A minibinder for a W2 domain-containing protein

The target is a W2 domain-containing protein: MSSTPFLRALMTAVCKAAVKGDSTTSRVDTAIIQRRLPVLLKYLNSDTEKQLQALYALQALIVKLDQPPSKFARMFFDCLYDEDVISEDAFYKWEVSKDPSELEGKGVALKSVTAFFTWLREAEEESEDN

The starting binder is: PSPAEVRARRALRVSLIKAYRRMVRRANDKDFIKRDLKATIRSAKENLHLFGKKRLAEVKELLAILEKALEEAERR

Here is the predicted structure of the unmutated complex.
Amino acid sequence: MSSTPFLRALMTAVCKAAVKGDSTTSRVDTAIIQRRLPVLLKYLNSDTEKQLQALYALQALIVKLDQPPSKFARMFFDCLYDEDVISEDAFYKWEVSKDPSELEGKGVALKSVTAFFTWLREAEEESEDN
Amino acid sequence: PSPAEVRARRALRVSLIKAYRRMVRRANDKDFIKRDLKATIRSAKENLHLFGKKRLAEVKELLAILEKALEEAERR
């Protein structure tokens, strides 16, 4: 069973390697994430708590890259969600979490991904069906 | 519809949206597109009965987009 420090290091390394470009053209190179998907899925699959720990690692990385409001955060969240690395449950748990040990950077990260959560809620909306 | 049916149709609709977004993100990986879209399209077609009239039209439109992309990927 993989330890929390290992899971956090794995997520940090994959995501940090995916950041490309300079200060004006920075982007997330999802091909790097895609090459590591088997490893990410192996250690995070079907485990909301491990996925939450991975999100805390990403939160810390976003703060360290220090360009809020960072489009990196939204790009990472979109990719991780679309590739099934992180579930809706884990994203929502991270969103509402008040874990005192993970407060650093949480506000900055939340601000950066407000549009992601708006989109996620809208994608899950069920309209009336006549 | 039952709560279970509501959850199932919601999950299916979301899976189609995610497949579209993966297809766009990985447009240059035709082997992935063929594998991913085949599985997604098959599941959606097996479960179309879960949707009512309005939602079914939306799902069929998205499904048609994915089917066309699969046909194009298979042509190579």
């Amino acid at each position: 069973m993989s330890s929390t420090p290992f899971l956090r290091a794995l997520m940090t390394a994959v995501c940090k390697a995916a950041v490309k470009g300079d200060s004006t053209t920075s982007r997330v190179d999802t091909a790097i994430i895609q090459r590591r998907l088997p490893v990410l899925l192996k250690y995070l699959n079907s485990d909301t708590e491990k996925q939450l720990q991975a999100l805390y690692a990403l939160q810390a990385l976003i703060v360290k890259l220090d360009q809020p409001p960072s489009k990196f955060a939204r790009m990472f969240f979109d990719c991780l969600y679309d590739e099934d690395v992180i579930s809706e449950d884990a994203f929502y748990k991270w969103e509402v979490s008040k874990d005192p040990s993970e407060l650093e950077g949480k506000g900055v990260a939340l601000k950066s991904v407000t549009a992601f959560f708006t989109w996620l809620r809208e994608a899950e909306e069920e309209s009336e069906d006549n | 519809p039952s709560p279970a049916e509501v959850r199932a149709r919601r999950a299916l609709r979301v899976s189609l949206i995610k497949a579209y977004r993966r297809m766009v993100r990985r447009a240059n990986d035709k082997d992935f597109i063929k594998r991913d879209l085949k599985a997604t399209i098959r599941s959606a077609k097996e479960n179309l009965h879960l949707f009512g009239k309005k939602r079914l039209a939306e799902v069929k439109e998205l499904l048609a987009i994915l089917e066309k992309a699969l046909e194009e990927a298979e042509r190579r």

All structures and outcomes described here are predictions from a structural model, and none has been verified by measurement.

The first candidate carries V14→E and R25→H in the binder's first helix. V14 grazes the target's Y81, A123 and E124, while R25 lies against target T30 and C79 and forms a salt bridge with D82. This binder should bind far less avidly than the starting design, which remains the running best. The model finds no reliable pose for it. A glutamate near target E124 and the loss of a positive charge beside D82 could each be responsible.

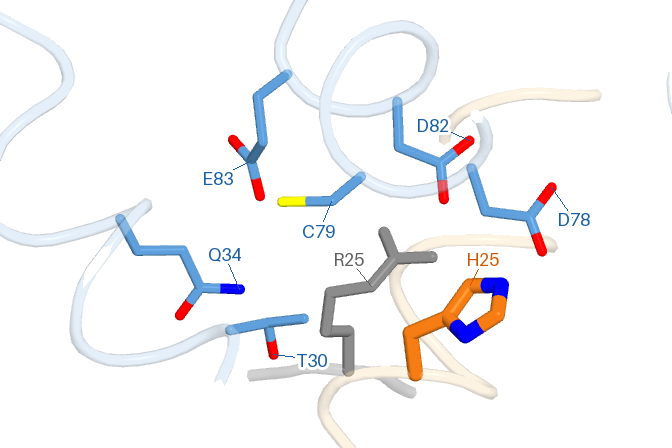
R25→H near target T30, Q34, C79 and D82, with the old side chain gray, the new one orange and target residues blue. Throughout, dashed lines are the polar contacts of just the one model drawn; the description keeps to bonds found in a majority of the models.

The next candidate combines G52→N, in a loop, with R55→H, in the third helix. The G52 backbone hydrogen-bonds to target D129, and R55 to target S127. When both mutations are introduced, predicted binding holds about steady, and neither is kept. N52 hydrogen-bonds to target S127 and D129, while H55 only brushes E125 and E126. The gain at one position may offset the loss at the other.

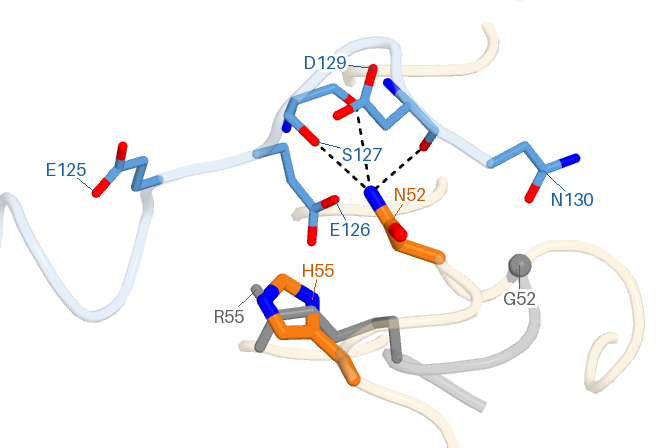
G52→N and R55→H near target E125, E126, S127 and D129, with the old binder laid onto the new pose.

K30→P and T40→V alter second-helix residues that make no lasting contact with the target. Under these mutations, computed binding is better, and the candidate becomes the running best. The new residues do not engage the target either, but binder R26 gains a hydrogen bond to target Q34, and binder R55 one to the backbone of target E125. The benefit is presumably indirect, perhaps through the way the helices sit together.

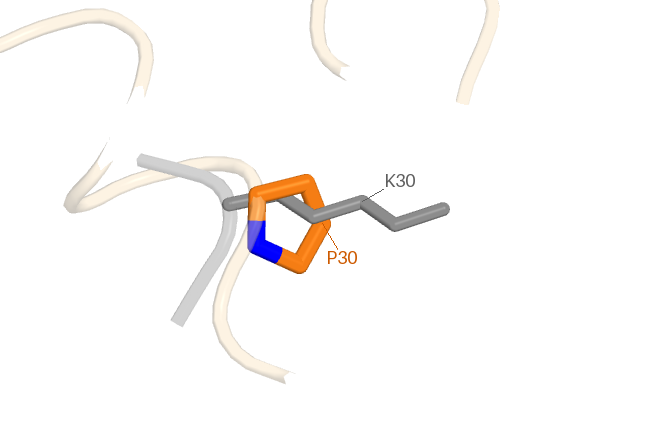
K30→P, with no target residue close enough to be drawn.

L16→A and M23→A shorten first-helix side chains, neither in steady contact with the target. Per the model, the pair probably boosts affinity, and both are carried forward. The alanines stay out of the interface, but contacts shift elsewhere. Binder K18 hydrogen-bonds to the backbone of target Y81, binder K54 pairs with target E122, and binder R55 settles against target W119, while the hydrogen bonds gained in the previous candidate disappear. Smaller side chains may let the helices adjust to the target surface.

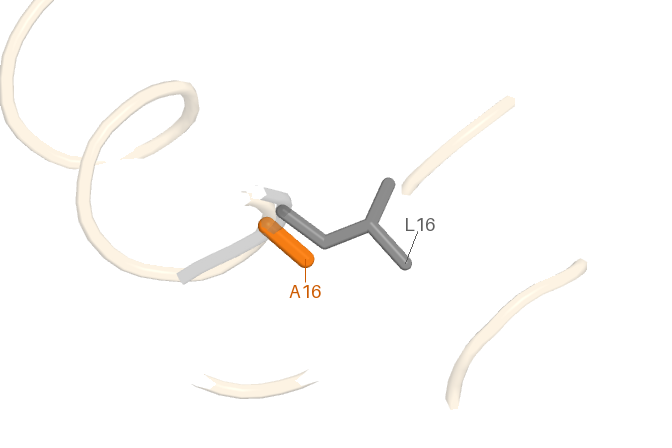
L16→A, with no target residue near enough to show.

Consider R25→I and L56→R. Binder R25 rests on target C79 and pairs with D82, whereas L56, in the third helix, has no regular partner on the target. The combination is predicted to hurt binding and is dropped. I25 merely skims target Q34, R56 hydrogen-bonds to target S127, and binder R55 loses its salt bridge to target E122. The added contacts seem a poor exchange for the lost charge pairs.

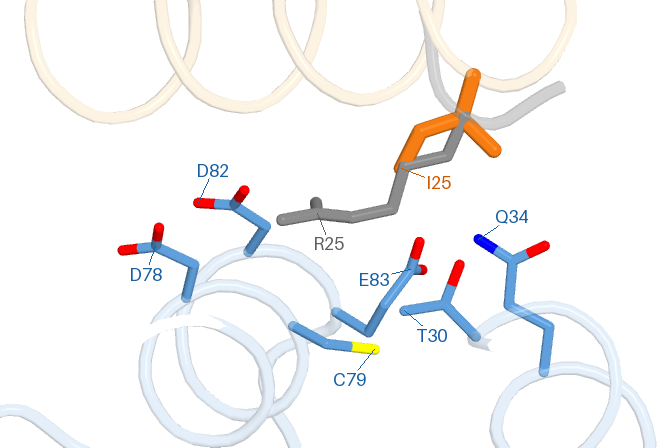
R25→I near target T30, Q34, C79 and D82.

Another candidate joins K18→H, in the first helix, to K53→V, in the third. K18 lies along target Y81 and D82, hydrogen-bonds to the Y81 backbone and forms a salt bridge with D84; K53 touches target D129. The binder with these mutations should bind much less avidly than the running best. No dependable complex emerges. Histidine, shorter than lysine and mostly uncharged, is plausibly a poor partner for D84, although K53→V may contribute.

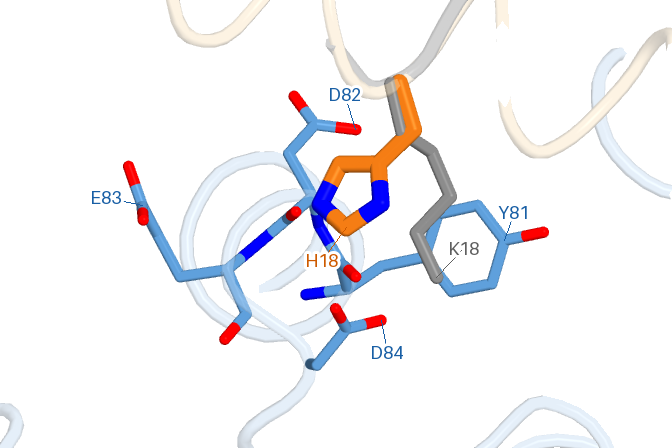
K18→H near target Y81, D82, E83 and D84, with the variant laid onto the earlier design's pose.

R21→N and R55→E replace arginines of the first and third helices that both rest on target W119. R21 also pairs with target D82, despite the like charge of target R74 nearby, and R55 pairs with target E122. When these mutations enter the running best, predicted binding declines sharply. The binder can no longer be placed with confidence. Asparagine lacks arginine's reach and charge, and a glutamate at position 55 would probably repel E122.

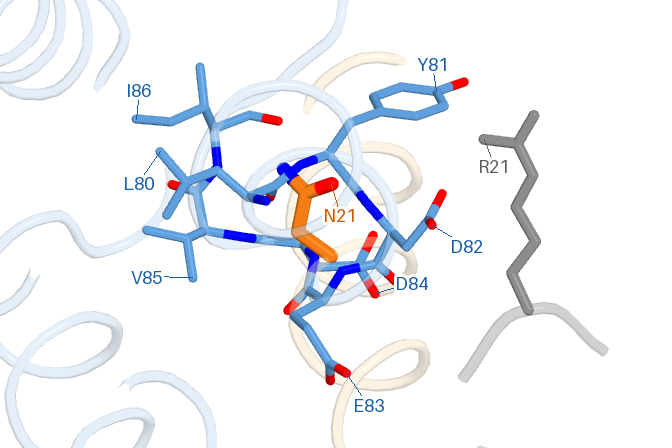
R21→N near target L80 through I86, with the variant laid onto the earlier design's pose.

R21→H changes the same partner of target D82 and W119, now together with K54→D, at the third-helix lysine that pairs with target E122. Under this combination, modelled binding is far worse. H21 scarcely reaches target W119, and D54 only grazes target E126. Each mutation removes a salt bridge, which suggests that this acidic surface needs positive partners, though the two effects cannot be separated.

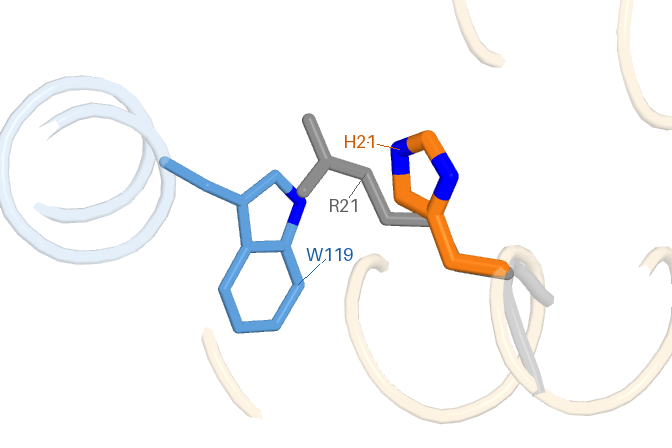
R21→H near target W119, with the old binder laid onto the new pose.

R10→Y is a single mutation in the first helix, where the arginine forms salt bridges with target E88 and E124. According to the model, it probably lowers affinity a great deal. Y10 fits against target A123 and E124 but cannot balance the charge of either glutamate. With no second mutation involved, this is good evidence that packing does not substitute for charge here.

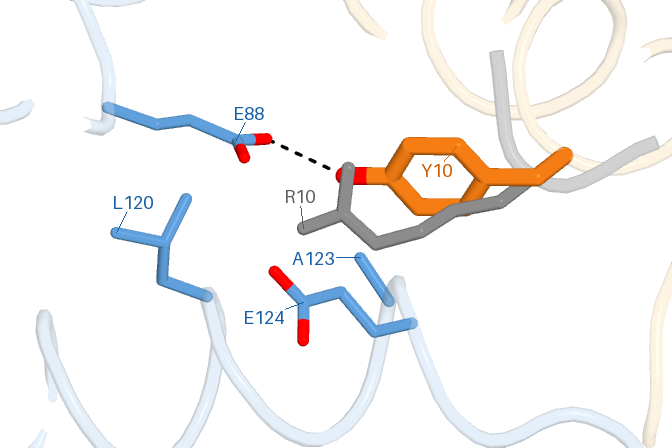
R10→Y near target E88, L120, A123 and E124.

Take next R25→W and R55→I. Binder R25 contacts target C79 and pairs with D82; binder R55 contacts target W119 and pairs with E122. Together the mutations are expected to hurt binding. W25 covers target T30 and C79 and hydrogen-bonds to D82, while I55 nestles against target W119, E122 and A123. Both new side chains find a place, so the missing salt bridges are the likelier cause.

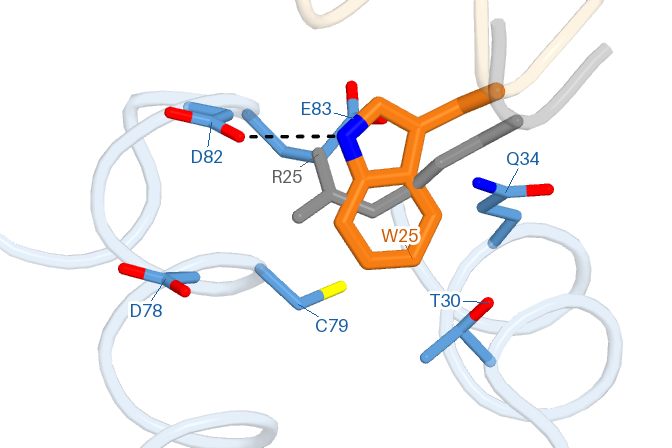
R25→W near target T30, Q34, C79 and D82.

K18→F, made alone, replaces the lysine that runs along target Y81 and D82 to pair with D84. The binder with this mutation should bind far less avidly than the running best. The model settles on no trustworthy arrangement. As with histidine, a rigid ring seems unable to stand in for a flexible chain with a charged tip, and here the loss traces to position 18 alone.

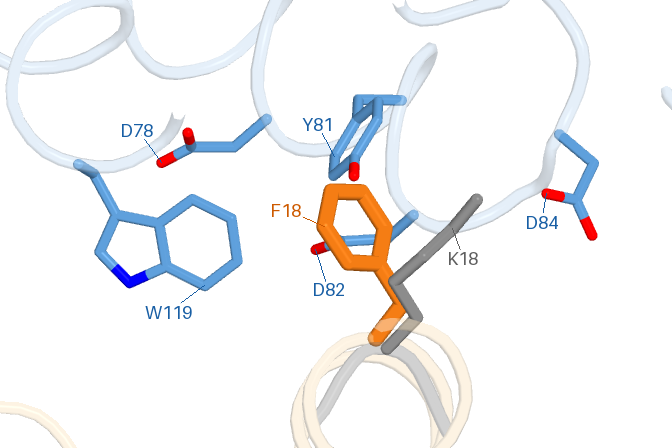
K18→F near target Y81, D82, D84 and W119, with the variant laid onto the earlier design's pose.

P30→G and R55→G put glycines in the second and third helices. P30 has no stable target contact, while R55 engages target W119 and E122. When both are introduced, computed binding declines. Neither glycine holds on to the target, and binder E58 also stops resting on W119. The loss of packing around that tryptophan is a likely cause, and glycine may loosen the helices as well.

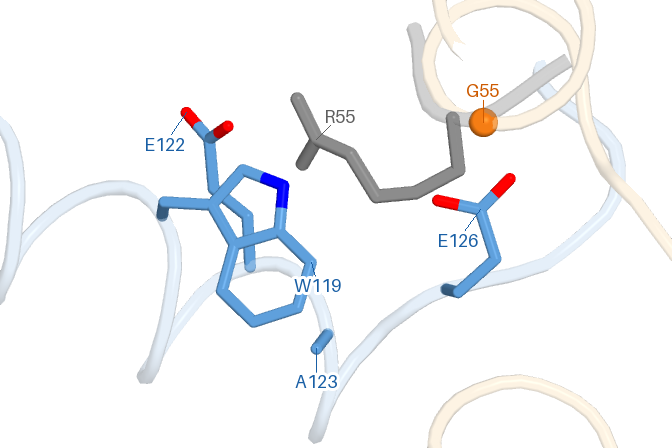
R55→G near target W119, E122, A123 and E126.

R10→L and R26→Y both lie in the first helix. R10 pairs with target E88 and E124, and R26 leans on target Q34 and pairs with E83. Under these mutations, predicted binding is much worse. L10 still touches E124, and Y26 still touches Q34 and hydrogen-bonds to E83, but the salt bridges are gone. The result agrees with R10→Y, leaving the separate cost of R26→Y unknown.

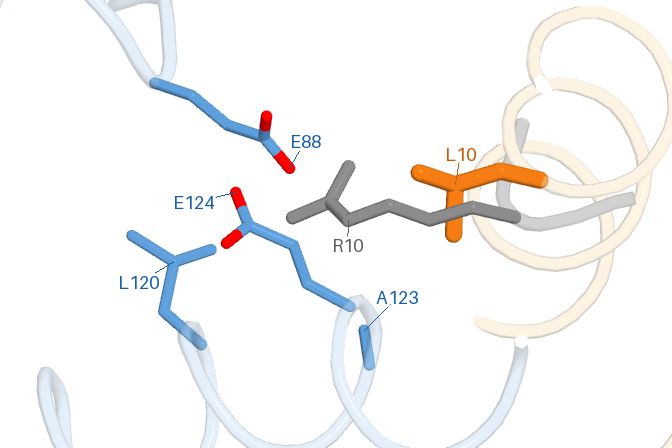
R10→L near target E88, L120, A123 and E124.

S15→R changes a first-helix serine that has no persistent contact with the target. Per the model, it probably boosts affinity, and this candidate becomes the running best. R15 finds no steady partner either. Binder R55 gains a hydrogen bond to the backbone of target W119, while binder K18 loses its bond to the backbone of target Y81. These contacts do not clearly explain the gain; longer-range attraction to the acidic surface is one possibility.

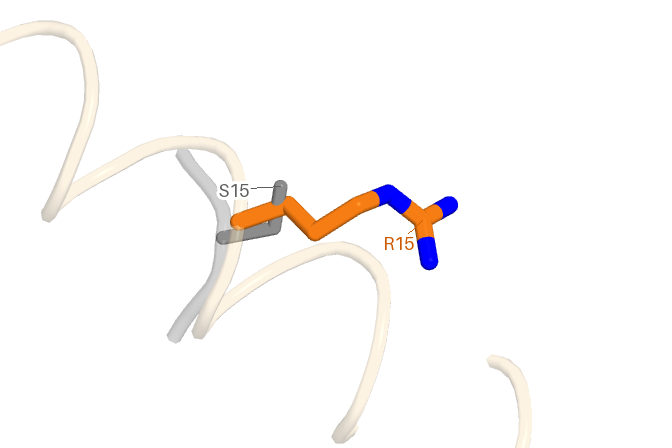
S15→R, with no target residue close enough to be drawn.

Now consider R22→K and E58→R. In the first helix, R22 lies against target D82 and E83 and hydrogen-bonds to the D82 backbone; in the third, E58 rests on target W119 and hydrogen-bonds to it. The pair is predicted to hurt binding severely. K22 keeps the packing but loses the hydrogen bond, R58 hardly meets W119, and binder K54 parts from target E122. Extra positive charge apparently cannot make up for these specific interactions.

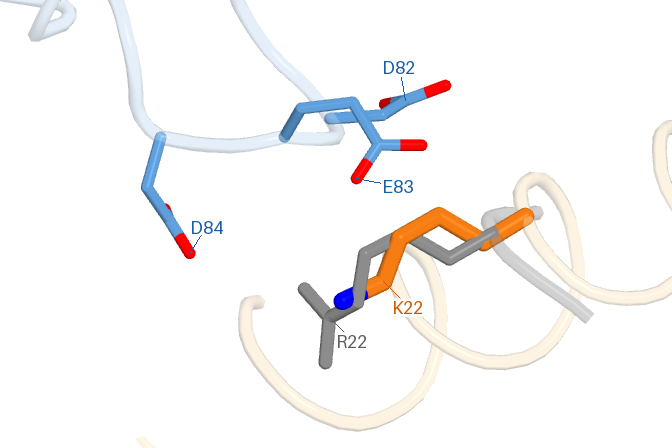
R22→K near target D82, E83 and D84.

V6→E and A16→L both fall in the first helix. V6 lightly touches target S127, and A16, which reverts to the starting leucine, has no steady target contact. This binder should bind far less avidly than the running best. It has no credible pose from which to read contacts. The glutamate may be repelled by the target's acidic end, and the leucine may undo part of an earlier gain.

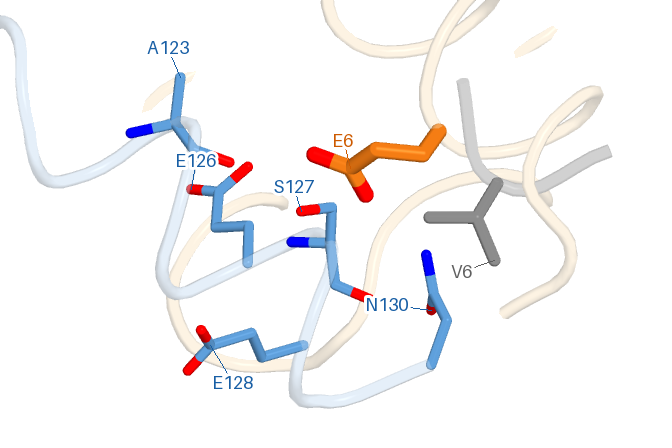
V6→E near target A123, E126, S127 and E128, with the variant laid onto the earlier design's pose.

The best design overall carries S15→R, L16→A, M23→A, K30→P and T40→V, and is predicted to bind far better than the start, with a confidently modelled interface. Its sequence is: PSPAEVRARRALRVRAIKAYRRAVRRANDPDFIKRDLKAVIRSAKENLHLFGKKRLAEVKELLAILEKALEEAERR

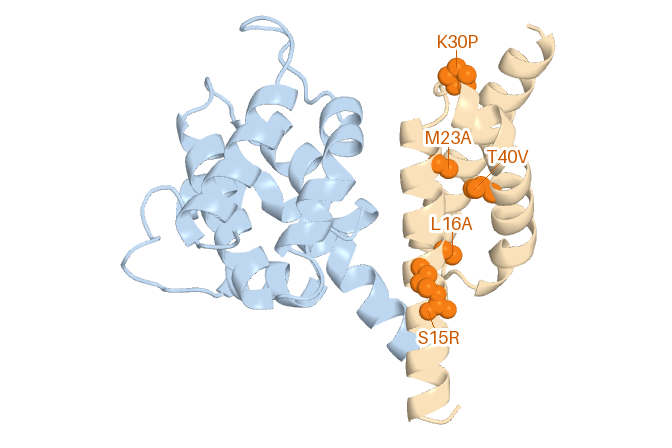
The final complex, with the target pale blue, the binder pale orange and the side chains that differ from the start as orange spheres.

The predictions favor a binder that lines one helix with long, positive side chains facing the target's acidic residues. Binder R10 meets target E88 and E124, R13 meets E126, K18 meets D84, R21 meets D78 and D82, R25 meets D82, and R26 meets E83, while binder R22 holds the D82 backbone. The case is firmest for R10 and K18, where single mutations isolate the effect. Target W119 offers a second anchor, contacted by binder I17, R21, R55 and E58, with binder K54 and R55 pairing with target E122 nearby.

The predictions disfavor trading these charged side chains for aromatic, aliphatic or shorter ones, although position 55 tolerates histidine alongside G52→N in the starting design. Every candidate that adds an acidic residue also fares badly, always in company with another mutation. The modelled gains come from positions outside direct contact, with the charged face and the residues around target W119 left intact.